Nanobody substitutions against a Holliday junction resolvase

The target is a Holliday junction resolvase from Mycobacteriales, or possibly one domain of it. Enzymes of this kind cut the four-way DNA junctions that form during recombination. The site combines helical surface with neighbouring loops, and the binder is a nanobody (VHH).

Target sequence: MRSVFVPGVPAPQGSKSFKGRRGGKAILIESSKAVGPWRERVALAAHSNAPGLSDGPVGIDLTFILPRPKSTPKRKPTPPATKRPDIDKLARAILDALTGVWFTDDSTVIDLRATKRIAEPDETTGVLITIKERTND

Starting nanobody sequence: EVQLVESGGGLVQPGGSLRLSCAASGFGFIVYYLSWVRQAPGKGLEWIGRIKIPGSTDYNPSLQSLVTISRDNSKNTLYLQMNSLRAEDTATYYCARNGFRRTGELDYWGQGTTVTVSS

Computed backbone of the complex, before any changes:
Amino acid sequence: MRSVFVPGVPAPQGSKSFKGRRGGKAILIESSKAVGPWRERVALAAHSNAPGLSDGPVGIDLTFILPRPKSTPKRKPTPPATKRPDIDKLARAILDALTGVWFTDDSTVIDLRATKRIAEPDETTGVLITIKERTND
Amino acid sequence: EVQLVESGGGLVQPGGSLRLSCAASGFGFIVYYLSWVRQAPGKGLEWIGRIKIPGSTDYNPSLQSLVTISRDNSKNTLYLQMNSLRAEDTATYYCARNGFRRTGELDYWGQGTTVTVSS
């Protein structure tokens, strides 16, 4: 079992926005411009802090800590994270980042748990990622 | 910005060897798979192989005995060693970065370096 916390602003995967034309080339840019740098940050953190590549079945647990809305004063109770980004798209970005770093193929992820919440005041945003290998060891 | 710059191409005699280099910048090199692809004159693209993390490789089976891909993470440089070269290995050789998607997509390409195998 390995865990890493990756600070940053979690960005979603999967949705693409039409950005206009660039000759005949696909203009499909990620719907969040931050997802490329975010996935790279996650991959670097996983590689650096908890190296190891599993090729057997694994379980993944994700806790996303999202930025507090500017309209939510520090003294108010933290609201639930009921707005975009969608949790499945947040999880997709992490699984893509970990492929080839923590597991060889994301088809081997047989258990996925994900939670998203808004950061408490002064809490660092990011994602806590835990991997469990499904072995008898 | 993401950049990939190949070098080391040139003229080589049949049976000879050549090592190509690909200098990478603008991204976290160590956490990407990287591929070599070639295109012979008048032909389509041919995937040569890729190097993964931490450094294992997948090769095109038809080329496996002739090529070795390696990387130097301290220099952000990808290498292609080619041995026992034949005229059919004459091509433009490209290095390319694999995207994080597992589909094998190559999202950034270098300009290529030309290898000519001729007696």

All structures and effects on binding described here come from computation, not from experiment. Residues are numbered sequentially along each chain, without an antibody numbering scheme.

The starting design is the first lead. In its CDR1, G28 and Y32 hydrogen-bond to target E40, I30 and V31 cover the helical patch of target A43, L44 and H47, and Y33 rests on target G100. In CDR2, I53 also meets target G100. In CDR3, F100 lies against helical residues and R102 against target T99.

1. Binder I30 rests against target H47. What happens when I30->L moves the branch point of this side chain without changing its size?

Result: Predicted affinity decreases, and I30 stays. The mutant cannot be placed reliably on the target, so its contacts are unknown. Since both residues are hydrophobic, the difference probably lies in shape.

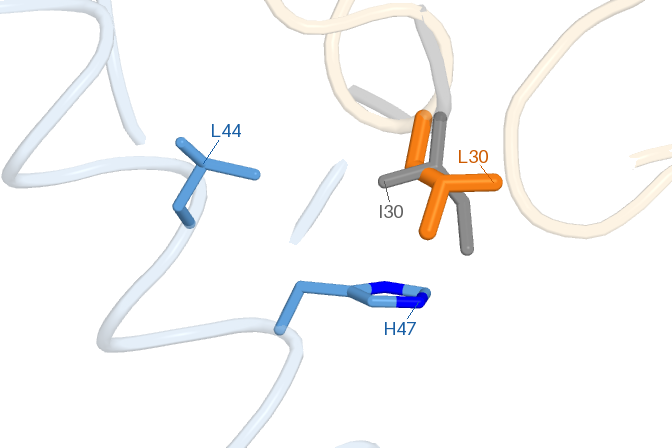
Close-up of I30->L laid onto the lead's pose, with the old side chain gray, the new one orange, and target L44 and H47 blue. In every panel, a dashed line is a polar contact in that particular model; only those that persist from model to model count as bonds in the text.

2. Binder F100 sits among target R39, E40, A43, D96 and A97. How does the smaller side chain of F100->V fare there?

Result: Predicted binding is weaker, and F100 is kept. No dependable pose emerges. Valine likely lacks the reach and broad face with which the ring covers the target's alanines and the carbon portions of its charged residues.

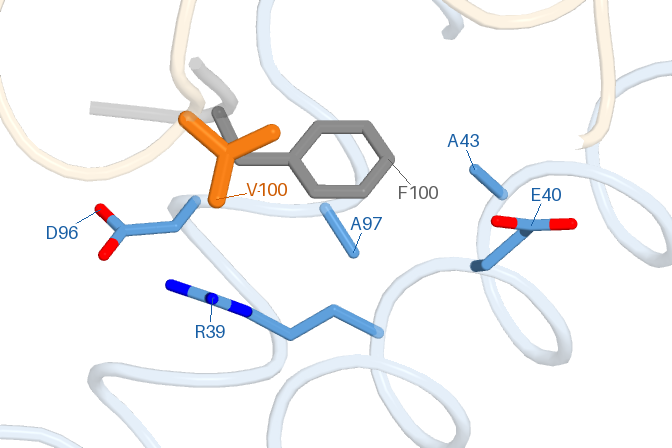
F100->V laid onto the lead's pose, with target R39, E40, A43, D96 and A97.

3. Binder R101, in CDR3, only grazes target Q13 and D96. What follows from removing its side chain with R101->G?

Result: Predicted affinity increases, and this mutant becomes the current lead. The pose shifts, and the backbone of binder G101 hydrogen-bonds to the backbone of target D96. Binder I53 loses its packing on target G100, as does binder R102 on target T99. Glycine's small size and flexibility may let the main chain approach closely enough for a bond that outweighs those losses.

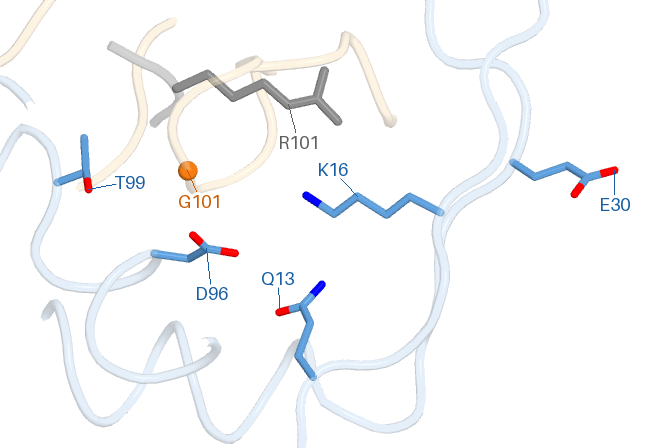
R101->G, with target Q13, K16, E30, D96 and T99.

4. Binder Y33 lies against target G100. What is the effect of Y33->T, which keeps a hydroxyl on a shorter side chain?

Result: The substitution is expected to reduce affinity and is not kept. Threonine makes no lasting contact with the target, and the pose moves. A glycine leaves its backbone open to a flat ring, and threonine is probably too short to reach that surface.

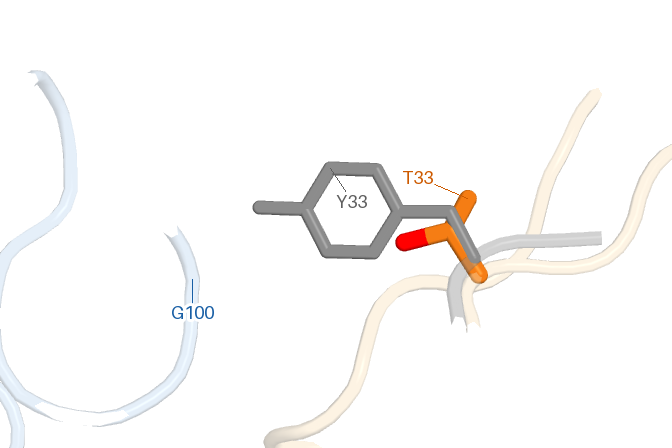
Y33->T, with target G100.

5. Binder D107, in CDR3, makes only marginal contact with target L28. How does the hydrophobic replacement D107->I affect binding?

Result: Predicted binding is much weaker, so D107 remains. The mutant has no trustworthy pose, and the faint original contact does not explain so large a loss. The aspartate may help maintain the shape of CDR3.

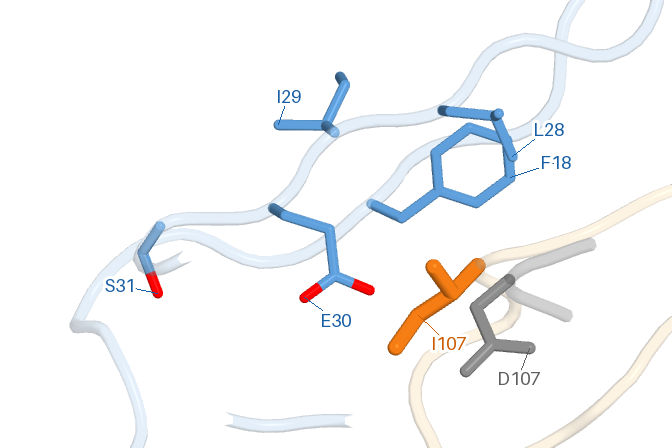
D107->I, with target F18, L28, I29, E30 and S31.

6. Binder P54, in CDR2, has no consistent contact with the target. What does P54->Y do?

Result: Predicted affinity increases greatly, and the current lead now carries R101->G + P54->Y. In a shifted pose, the tyrosine packs against target H47, P51, G52, L53 and V101 and hydrogen-bonds to the backbone of target G52 and V101. Binder I53 also regains target G100 and picks up target V101. Tyrosine seems to suit this spot because it offers both a ring for the nonpolar surface and a hydroxyl for exposed backbone groups.

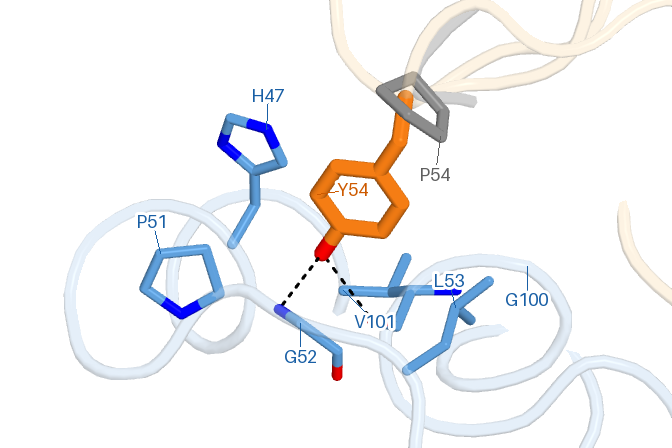
P54->Y, with target H47, P51, G52, L53, G100 and V101.

7. Binder I53 now touches target G100 and V101. Does exchanging it for its isomer, I53->L, make a difference?

Result: Predicted affinity is essentially unchanged, and the current lead keeps I53. Leucine holds the contact with target V101, though not with target G100. A similar hydrophobic volume appears to be enough.

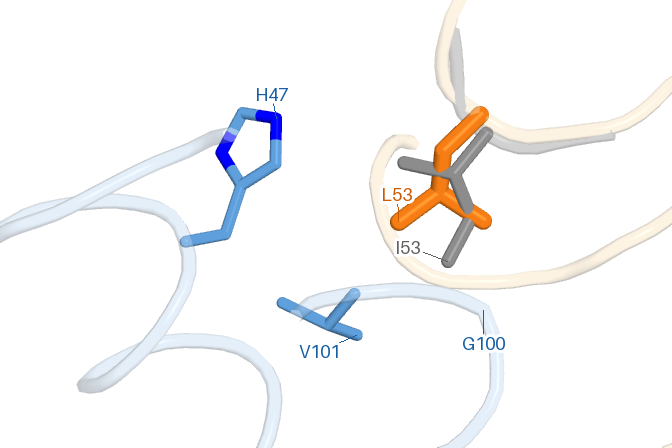
I53->L, with the lead laid onto the mutant's pose beside target H47, G100 and V101.

8. Binder F27, in CDR1, just brushes target E40. What comes of adding a hydroxyl through F27->Y?

Result: Binding is predicted to be weaker, and F27 is retained. The pose shifts, yet the tyrosine still only brushes target E40 and gains no hydrogen bond to it. The contacts give no clear reason for the decline.

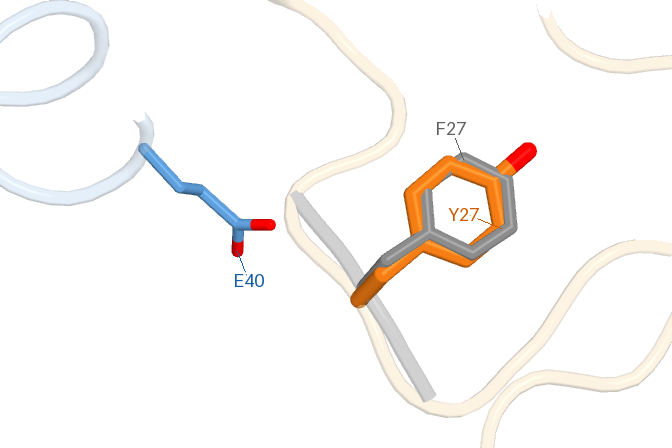
F27->Y, with the lead laid onto the mutant's pose near target E40.

9. Binder I53 meets target G100 and V101 with a medium-sized aliphatic group. How does the large aromatic ring of I53->W compare?

Result: Predicted affinity decreases sharply, leaving the current lead in place. No reliable binding arrangement is found. Given that leucine is tolerated, tryptophan is probably too bulky, and it may disturb the seating of neighbouring binder Y54.

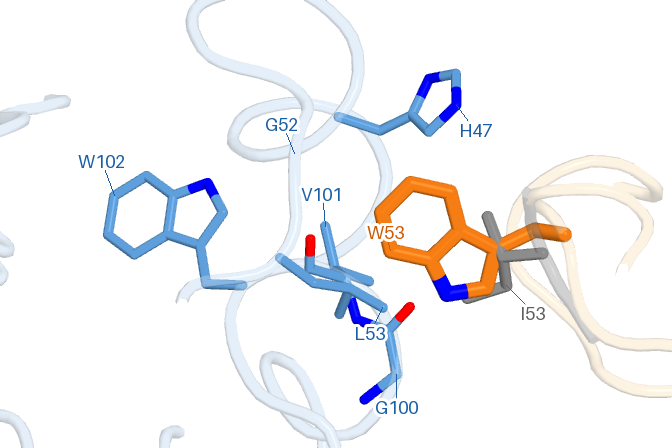
I53->W laid onto the lead's pose, with target H47, G52, L53, G100, V101 and W102.

10. At the same contact with target G100 and V101, what is the effect of a small polar residue, I53->S?

Result: This substitution is expected to reduce affinity greatly and is set aside. The pose is again uncertain. Serine presumably gives up the nonpolar contact with target V101. Together, the mutants at binder position 53 suggest a need for a hydrophobic side chain of moderate size.

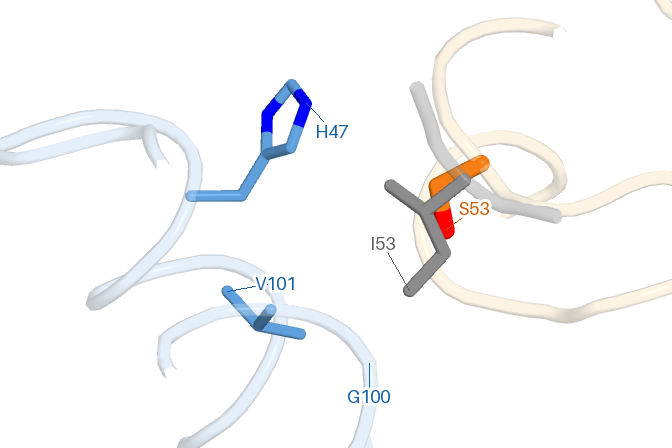
I53->S laid onto the lead's pose, with target H47, G100 and V101.

11. In the current lead, binder R102 forms a salt bridge with target D106. What happens when R102->E reverses its charge?

Result: Predicted binding is weaker, and R102 stays. The glutamate sits close to target D105 and D106, which are also negative. Trading attraction for repulsion is the likely cost.

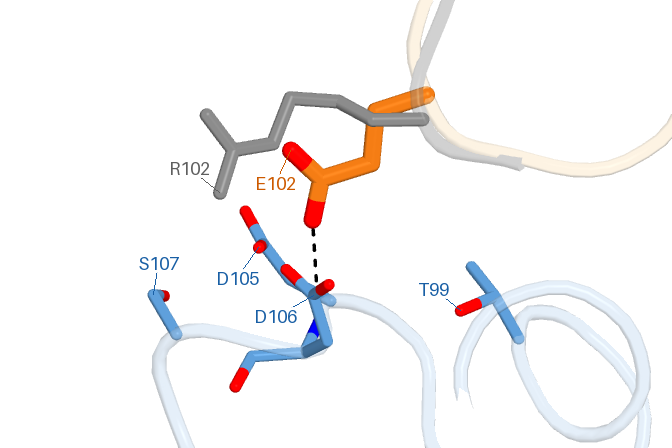
R102->E, with the lead laid onto the mutant's pose beside target T99, D105, D106 and S107.

12. Binder Y54 contacts target H47, P51, G52, L53 and V101, with hydrogen bonds to the target backbone. How does the aliphatic alternative Y54->L perform?

Result: There is a large decrease in predicted affinity, so Y54 is kept. The mutant's placement is too uncertain for contacts to be assigned. Leucine is shorter and has no hydroxyl, so it probably cannot reproduce tyrosine's packing and hydrogen bonding.

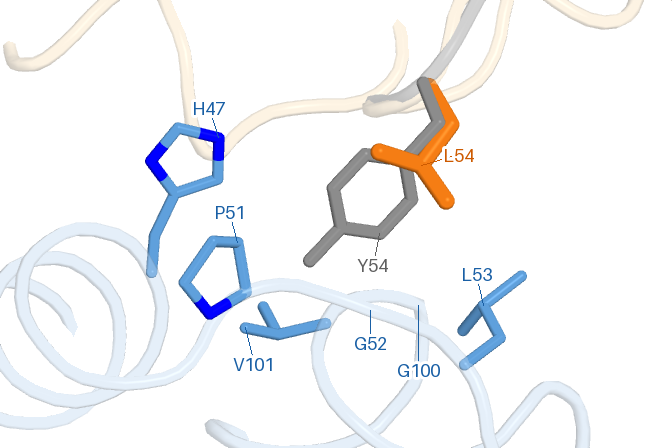
Y54->L laid onto the lead's pose, with target H47, P51, G52, L53, G100 and V101.

13. Binder Y32 lies against target E40 and hydrogen-bonds to it. What does a positive charge do here, as in Y32->R?

Result: Affinity is predicted to decrease, and the current lead is unchanged. The arginine forms no salt bridge with target E40, nor any other persistent contact. The rigid ring likely holds tyrosine's hydroxyl in position, whereas an opposite charge on a flexible chain does not guarantee a pairing.

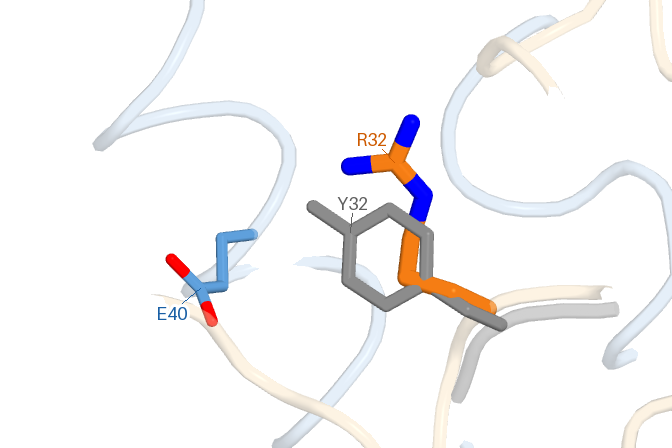
Y32->R, with target E40.

14. Binder R102 pairs with target D106 through its charge. How does a neutral aromatic residue, R102->Y, fare instead?

Result: Predicted binding is far weaker, and the mutant is dropped. Tyrosine packs against target D105 and the bridge to target D106 disappears, although binder E105 gains a salt bridge with target K16. Both substitutions at this position point to the value of arginine's positive charge, but the contacts do not explain why tyrosine costs more than glutamate.

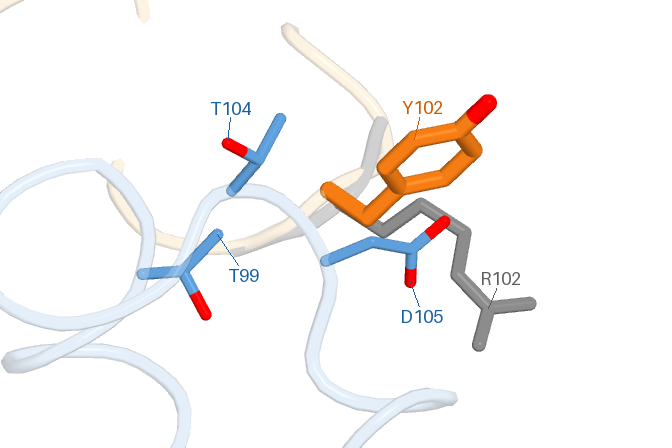
R102->Y, with the lead laid onto the mutant's pose beside target T99, T104 and D105.

15. Binder V31 sits against target A43, L44 and H47. What does the extra carbon of V31->I bring?

Result: The substitution is expected to reduce affinity, so V31 remains. Isoleucine touches the same target residues, and binder I30 even gains contact with target L44, so no lost contact accounts for the outcome. Valine may already fill the available space.

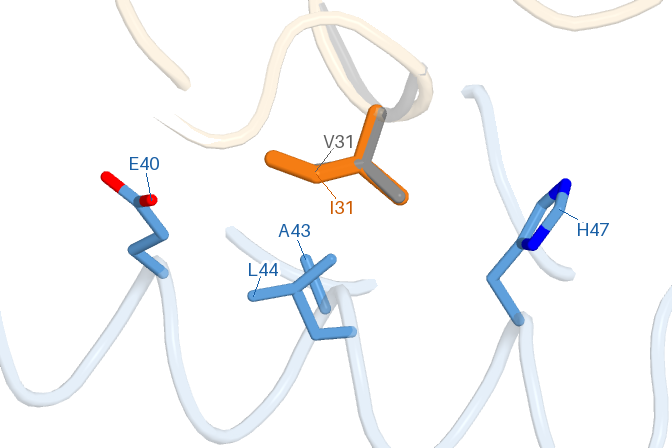
V31->I, with the lead laid onto the mutant's pose beside target E40, A43, L44 and H47.

16. Binder Y54 spans target H47 and the loops bearing target G52 and V101. What happens with the long, flexible side chain of Y54->M?

Result: Predicted affinity decreases steeply, and the current lead stands. Methionine only skims target H47, L53, G100 and V101. The pose shifts, with binder I30 moving from target H47 to L44. Length and hydrophobicity apparently cannot replace a ring tipped with a hydroxyl.

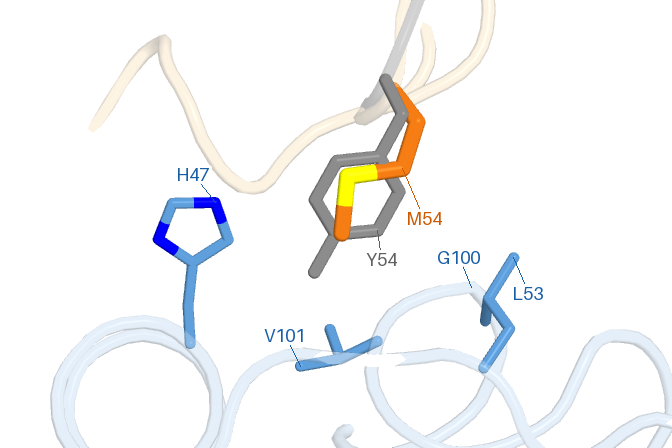
Y54->M, with the lead laid onto the mutant's pose beside target H47, L53, G100 and V101.

17. Besides its packing, binder Y54 hydrogen-bonds to the backbone of target G52 and V101. What follows from Y54->S, which keeps a hydroxyl without the ring?

Result: Predicted binding is much weaker, and Y54 stays. Serine has no stable contact with the target. As the pose changes, binder I30 trades target H47 for L44, and binder I53 loses target G100 and V101. The hydroxyl probably needs the ring to carry it within reach, and tyrosine seems to help seat nearby binder residues too.

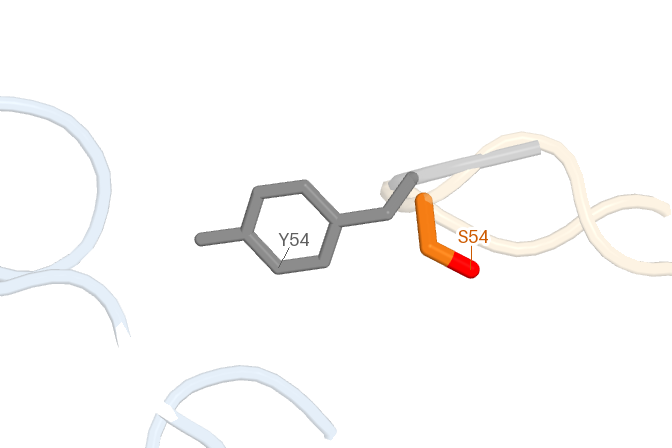
Y54->S, with the lead laid onto the mutant's pose and no target residue near enough to be drawn.

The best design overall is mutant 6, which carries R101->G + P54->Y. Its predicted binding is far stronger than that of the starting nanobody, and its interface is modelled with confidence.

Final nanobody sequence: EVQLVESGGGLVQPGGSLRLSCAASGFGFIVYYLSWVRQAPGKGLEWIGRIKIYGSTDYNPSLQSLVTISRDNSKNTLYLQMNSLRAEDTATYYCARNGFGRTGELDYWGQGTTVTVSS

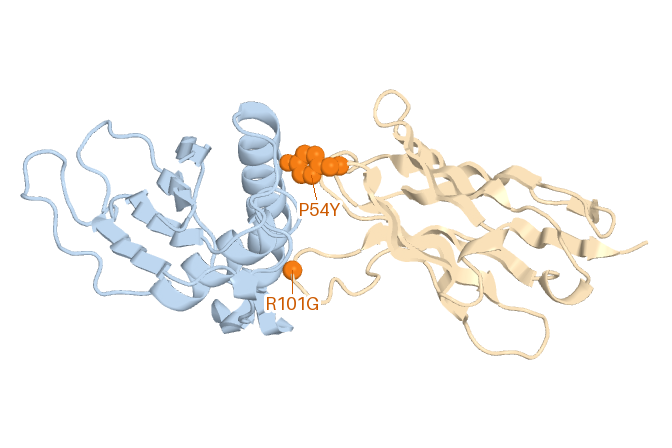
The whole final complex, with the target pale blue, the binder pale orange and the side chains that differ from the start as orange spheres.

Against this target, the predictions most clearly favor tyrosine at binder position 54, where it packs between target H47 and the adjacent loops and hydrogen-bonds to the backbone of target G52 and V101. Beside it, binder position 53 does best with isoleucine or leucine against target V101. In CDR3, they favor the ring of F100 on the target's helices, glycine at 101 for a backbone bond to target D96, and arginine at 102 opposite target D106. In CDR1, they favor I30 and the compact V31 near target H47, with Y32 on target E40 and Y33 on target G100.

The predictions argue against nonaromatic replacements at binder positions 32, 33, 54 and 100, a very bulky or small polar residue at 53, and loss of the positive charge at 102. Even conservative substitutions at binder positions 27, 30 and 31 lower predicted affinity. Light contact alone is a poor guide to what can change: binder R101 and D107 both scarcely meet the target, yet R101->G is expected to enhance affinity and D107->I to reduce it greatly.